Researcher: The target is the Chlamydia UPF0235 protein CPn_0497, and the binder is an antibody Fv, numbered sequentially along each chain.

Target: MDDSWILEVKVTPKAKENKIVGFDGQALKVRVTEPPEKGKANDAVISLLAKALSLPKRDVTLIAGETSRKKKFLLPNRVQDIIFSLHIDV

Starting design: VH: QVQLQQWGAGLLKPSETLSLTCAVYGGSVSNSLWSWIRQPPGKGLEWIGEIYDSVVINYNPSLKSRVTMSVDTSKNQFSLKVSSVTAADTAVYFCARLDVGDDYFDVWGKGTTVTVSS VL: QSVLTQPPSASGTPGQRVSISCSGSSSNIGIVNVWWYQQLPGTAPKLLIFNNDERPSGVPDRFSGSKSGTSASLAISGLRSEDEADYYCAAMVNRVITKVFGTGTKVTVL

Modelled complex:
């Protein structure tokens, strides 16, 4: 298993679309259509990140912020270049 | 409240392997982010690396080739090894917990002085 | 070797305000948060400021932090003899992967 890396994510639930918006400082801003309740937004963020990074969902691990819009995810080091190459204007 | 107690060999010869252990009390080593920081005599702080449970997150690039961190959940401990030591590795070594939410070192060990003879 | 540069020393008399700068770049302090640690002689560091300007519980409000552009600052107002210590800024560098401490500042109370 590759070394891992921690990504800070700020989540907007109940948005119009599932979208990786881009970095705002050190946090990646992400929008998901699912509501925040019962972990639905968390599952949507995991799915969105996994798809964008070509990872299985099990390799996207929520390690902090289960009930917060500020979340931390454990990701494999091999996707660092991919995530930081996402040039999306806020 | 979480407390950290650390130990390891304090005097080493060049080329030996530095081995330090940090025991966690009042909390679990699992589901937490752990780190080692060192401070050479009269100098500043240098981050060595961090580990989440048994998954190494990252090592300081300047040390990466010689550093190994690990977690022993059965003993509630985490450890640091630095191979092929030289006098440049002489320092006080601190173990610490990193707050995952806000990325600060919120609990520190008291430090272990490691001297590498010339 | 450190990408975060601090003055090596600062001094003041009791009651004065002392400020410590932490100079970085547009690729670190310009886009990431800054932390500040106090290290009293012979002890482990202690958190003073996180997320640029937030104080943890138990840290007096005479300690304050700020960040502007590529530089951060720690201010100690109402300087006391117990504030004589080394002070380090910290931030993430290298794509928010590597943690780096600043070069350190020794504060002397005259």

How does the binder sit?

Modeller: All structures and outcomes here are computed, not measured. Heavy-chain L33 and I57 rest against target I6, and heavy-chain Y52 and V100 against target I63. Heavy-chain D102 and D103 form salt bridges with target K70 and K72, respectively. Light-chain I31 and N33 hydrogen-bond to target Q26, while light-chain R95 and V96 lean on target F84.

Researcher: What is the verdict on heavy-chain L33Q/G101S with light-chain V32I/N51L?

Modeller: Strongly detrimental, by prediction, with no reliable binding arrangement. Glutamine puts a polar group beside hydrophobic target I6, and serine may disturb the glycine's backbone hydrogen bonds to target K70 and K72. No replacement can be blamed individually.

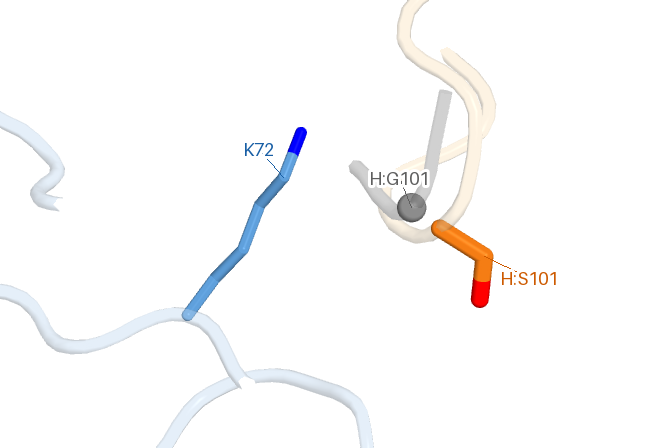
Heavy-chain G101S is shown near target K72, with the old residue gray, the new one orange and the target blue. Each close-up shows one of several predicted models, with close polar atoms joined by dashes; the text follows the consensus of the predictions, so the two can differ.

Researcher: Would heavy-chain Y52D strengthen the grip?

Modeller: No, the predicted grip is far weaker. Tyrosine lies against target I63, whereas the aspartate variant cannot be placed with confidence. A short, charged side chain is probably a poor cover for that hydrophobic surface.

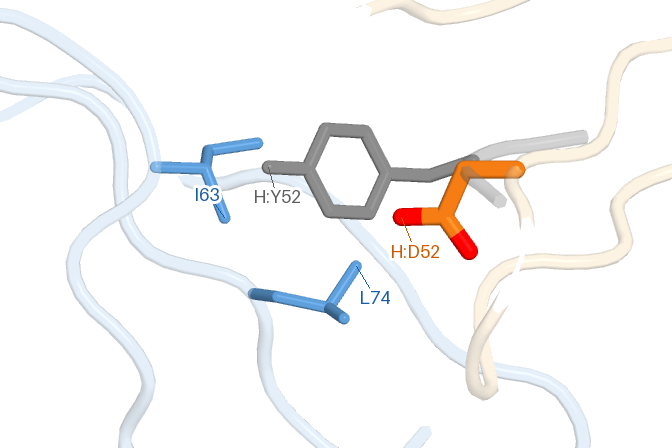
Heavy-chain Y52D is overlaid on the earlier pose beside target I63 and L74.

Researcher: With light-chain N51Y, would the complex be more or less stable?

Modeller: About equally stable, as modelled. Asparagine only grazes target K70, while tyrosine packs against it and hydrogen-bonds to it. Light-chain N33 gains a hydrogen bond to target Q26, but heavy-chain G101 loses its bond to target K72. These changes may cancel, and the start remains the working design.

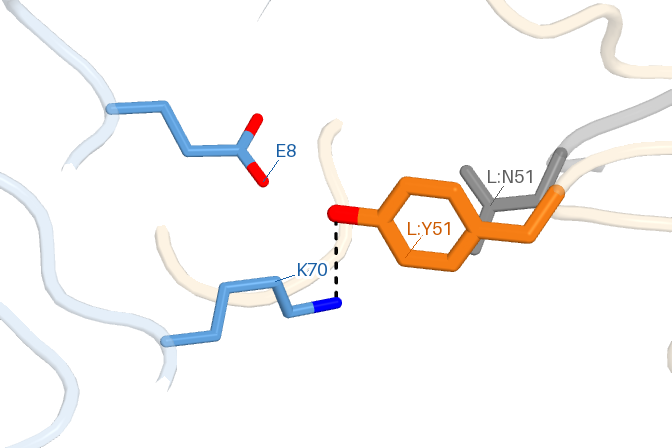
Light-chain N51Y is shown with target E8 and K70.

Researcher: Should we expect light-chain I97R to improve the binder?

Modeller: Yes, improvement is expected, and it enters the working design. Isoleucine touches target Q80, whereas arginine lies against target I6. Light-chain R95 also gains packing on target F23 and a hydrogen bond to the target G25 backbone. Heavy-chain V100 loses its packing on target K72, and light-chain N33 its backbone bond to target Q26, so the benefit may come from the overall resettling.

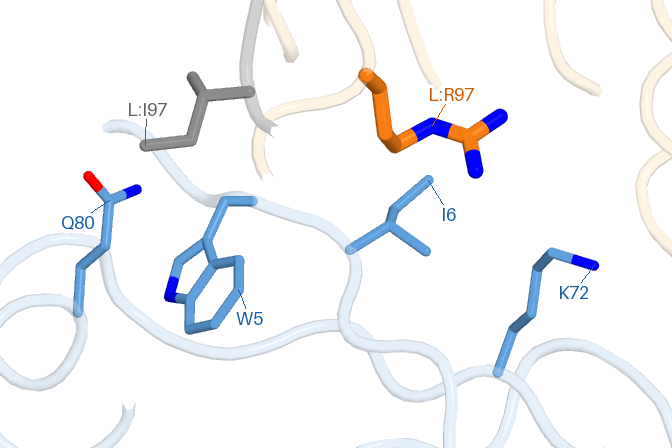
Light-chain I97R is shown among target W5, I6, K72 and Q80.

Researcher: Does heavy-chain V55Y with light-chain M92L/N94K/R97D give the target a stronger partner?

Modeller: No, a much weaker one is predicted, without a dependable pose. Beforehand, heavy-chain V55 touches target M1 and S4, and light-chain M92 and R97 engage target Q26 and I6, respectively. Added bulk or the charge reversal could disturb these contacts, but the trial cannot separate the causes.

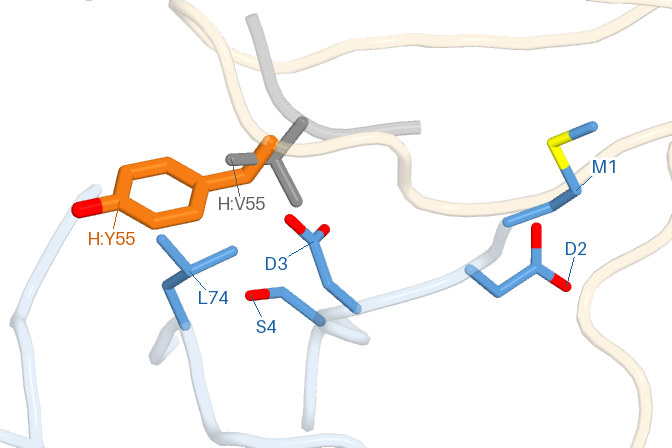
Heavy-chain V55Y is shown near target M1, D2, D3 and S4.

Researcher: What is the verdict on heavy-chain L33W/V55G/D103G with light-chain R95I?

Modeller: Highly detrimental in the prediction, which finds no convincing pose. The replacements remove the charges that pair heavy-chain D103 with target K72 and light-chain R95 with target D89, and tryptophan may crowd target I6. Any of these could contribute.

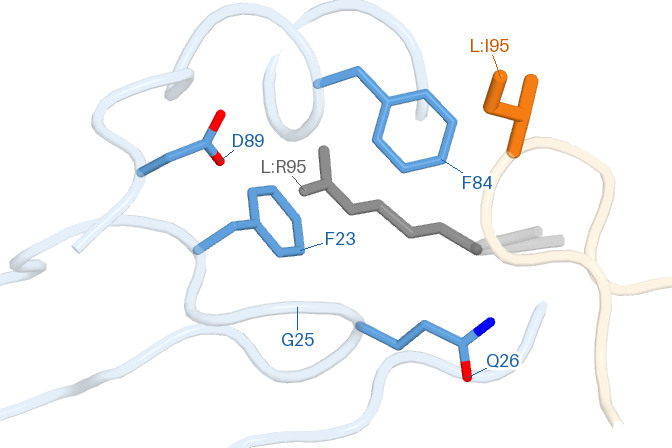
Light-chain R95I is overlaid on the earlier pose near target F23, G25, Q26, F84 and D89.

Researcher: Would heavy-chain E50Y with light-chain N51Y/V96T/R97K strengthen the grip?

Modeller: No, the computed grip weakens greatly, and the binder's placement becomes uncertain. Threonine adds polarity where light-chain V96 meets target F84, and tyrosine adds bulk where heavy-chain E50 skims target I6. Light-chain N51Y is neutral alone in its earlier trial, which casts suspicion on the others or the combination.

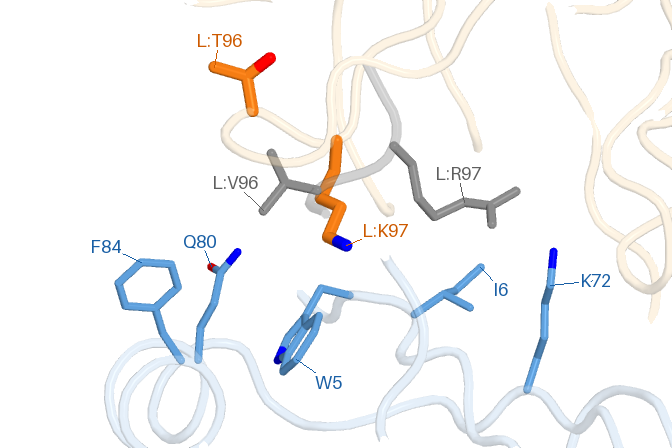
Light-chain V96T/R97K is shown with target W5, I6, K72, Q80 and F84.

Researcher: With light-chain R95Y, would the complex be more or less stable?

Modeller: Less stable, by prediction. Tyrosine preserves the packing against target F23, Q26 and F84, but loses arginine's hydrogen bond to target G25 and salt bridge to target D89. That suggests the polar tip matters as well as the surface covered.

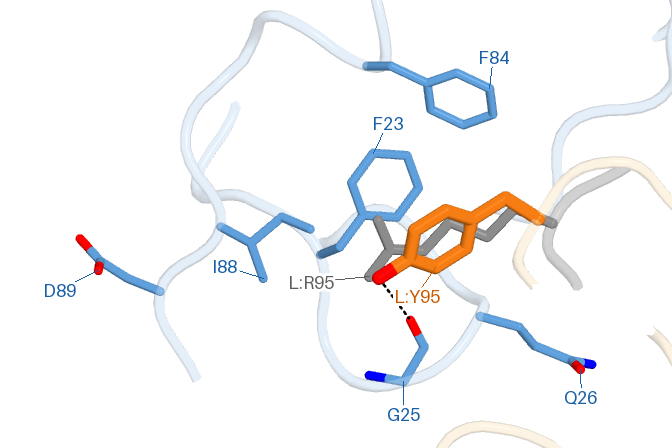
Light-chain R95Y is shown among target F23, G25, Q26, F84 and D89.

Researcher: Should we expect an improvement from heavy-chain G101L?

Modeller: Yes, improvement is expected, and it joins the working design. The backbone hydrogen bond to target K72 survives, while leucine adds packing against target A64 and K70. Heavy-chain V100 also regains its packing on target K72. Leucine plausibly suits alanine's methyl group and lysine's hydrocarbon stem, which glycine has no side chain to reach.

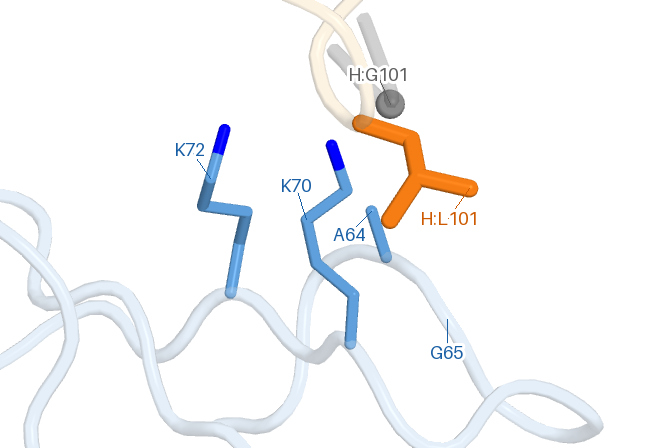
Heavy-chain G101L is shown with target A64, G65, K70 and K72.

Researcher: Does heavy-chain N58K make a stronger partner?

Modeller: No, an equivalent one is predicted, so it is not kept. Neither residue makes lasting contact with the target, which probably leaves the added charge with little to do.

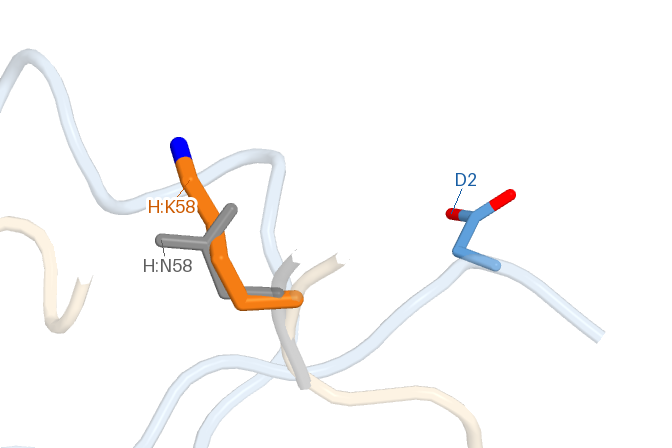
Heavy-chain N58K is shown with target D2.

Researcher: What is the verdict on heavy-chain L33Y?

Modeller: Detrimental, as modelled. Tyrosine still touches target I6, but heavy-chain I57 and light-chain R97 both lose their hold on that residue. Heavy-chain V55 and V56 gain contacts around target S4 and W5, apparently without making up the loss. The larger ring may displace its neighbours.

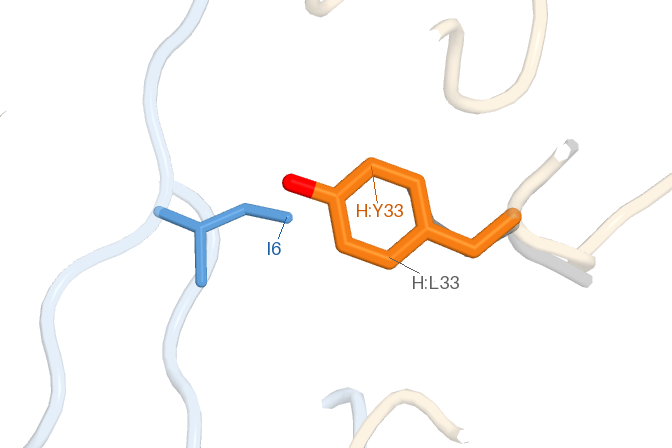
Heavy-chain L33Y is shown beside target I6.

Researcher: Would heavy-chain I57L strengthen the grip?

Modeller: No, predicted binding stays roughly where it is, and isoleucine remains. Leucine gives up the packing on target W5 and I6. In possible compensation, heavy-chain V55 forms a backbone hydrogen bond with target S4, and heavy-chain V56 settles against target S4 and W5.

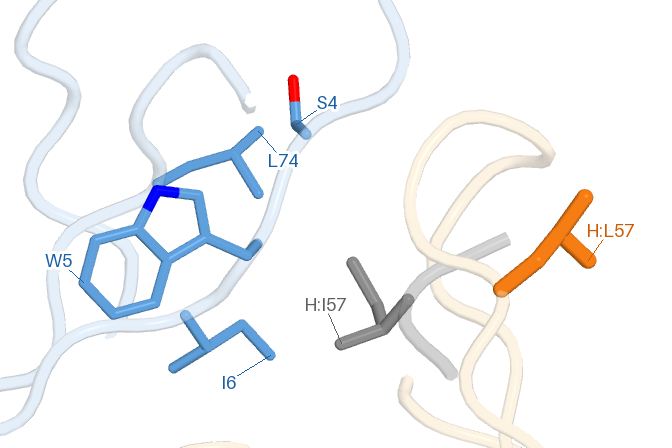
Heavy-chain I57L is shown with target S4, W5, I6 and L74.

Researcher: With heavy-chain V56I/V100I and light-chain M92R/R97T, would the complex be more or less stable?

Modeller: About equally stable in the prediction, so the working design stands. Heavy-chain I100 keeps valine's contacts, and heavy-chain I56 gains a backbone bond to target S4. Both replaced light-chain residues disengage, and heavy-chain D103 loses its salt bridge to target K72 but escapes the like charge of target E8. With light-chain I31 and N33 bonding to target Q26 again, gains and losses seem to balance.

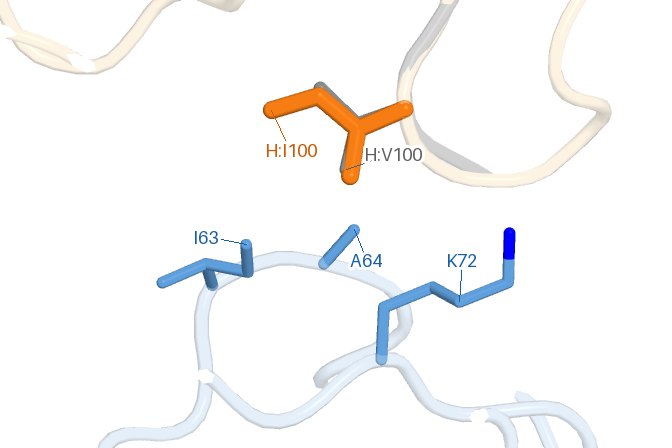
Heavy-chain V100I is shown with target I63, A64 and K72.

Researcher: Should we expect improvement from heavy-chain L101W/D102P/D103F with light-chain N51F?

Modeller: No, expect a steep decline, with no trustworthy pose. The aspartates that pair with target K70 and K72 disappear, proline constrains the loop, and tryptophan may not fit leucine's space. Their separate effects are unresolved.

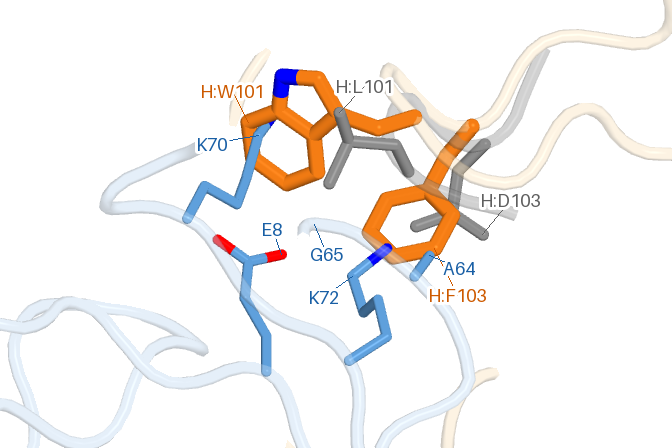
Heavy-chain L101W/D103F is overlaid on the earlier pose near target E8, A64, K70 and K72.

Researcher: Does heavy-chain S30R/I57Y with light-chain V32F/R97G make a stronger partner?

Modeller: Yes, a stronger one is predicted, and all these replacements are kept. Heavy-chain Y57 touches target D3 instead of W5 and I6, while heavy-chain V55 and V56 engage the target strand at S4 and W5. Light-chain F32 meets target Q26 as valine does. Heavy-chain R30 makes no lasting contact. Light-chain G97 gives up target I6 but removes a positive charge near target K72. A similar strand shift and charge removal also occur in neutral trials, so the contacts do not fully explain the gain.

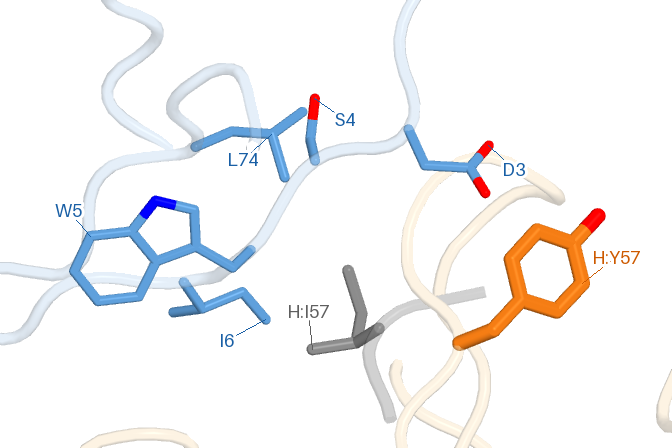
Heavy-chain I57Y is shown with target D3, S4, W5 and I6.

Researcher: Which design is best overall?

Modeller: The one carrying heavy-chain S30R/I57Y/G101L and light-chain V32F/I97G. It is predicted to be far better than the start, with a confidently modelled interface.

Its sequence: VH: QVQLQQWGAGLLKPSETLSLTCAVYGGSVRNSLWSWIRQPPGKGLEWIGEIYDSVVYNYNPSLKSRVTMSVDTSKNQFSLKVSSVTAADTAVYFCARLDVLDDYFDVWGKGTTVTVSS VL: QSVLTQPPSASGTPGQRVSISCSGSSSNIGIFNVWWYQQLPGTAPKLLIFNNDERPSGVPDRFSGSKSGTSASLAISGLRSEDEADYYCAAMVNRVGTKVFGTGTKVTVL

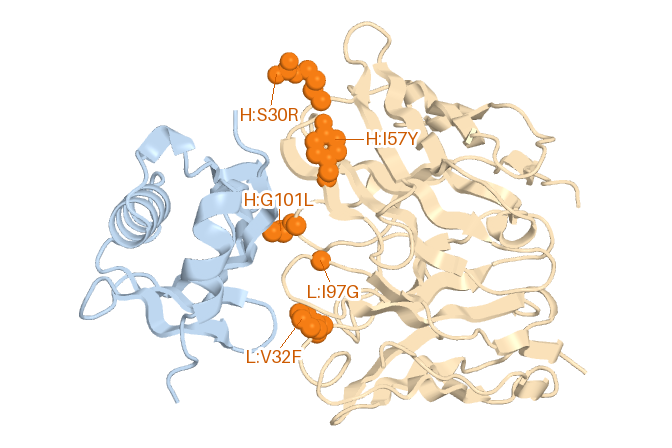
The final complex is shown with the target pale blue, the binder pale orange and side chains that differ from the start as orange spheres.

Researcher: What does this target want from a binder?

Modeller: The predictions favor nonpolar cover for its strands: heavy-chain L33 on target I6, aromatic heavy-chain Y52 on target I63 and L74, and aliphatic heavy-chain V100 and L101 around target A64, K70 and K72. They also favor light-chain R95, which combines packing on target F23 and F84 with a hydrogen bond to target G25.

The best design also has acidic heavy-chain D102 and D103 facing the target lysines, light-chain V96 on target F84, and backbone bonds to target S4 and Q26, though no trial isolates their value. Heavy-chain 57 and 58 and light-chain 51 and 97 tolerate some variety. The predictions argue against aspartate at heavy-chain 52, tyrosine at heavy-chain 33 or light-chain 95 and, more tentatively, stripping the acidic residues from the loop that meets those lysines.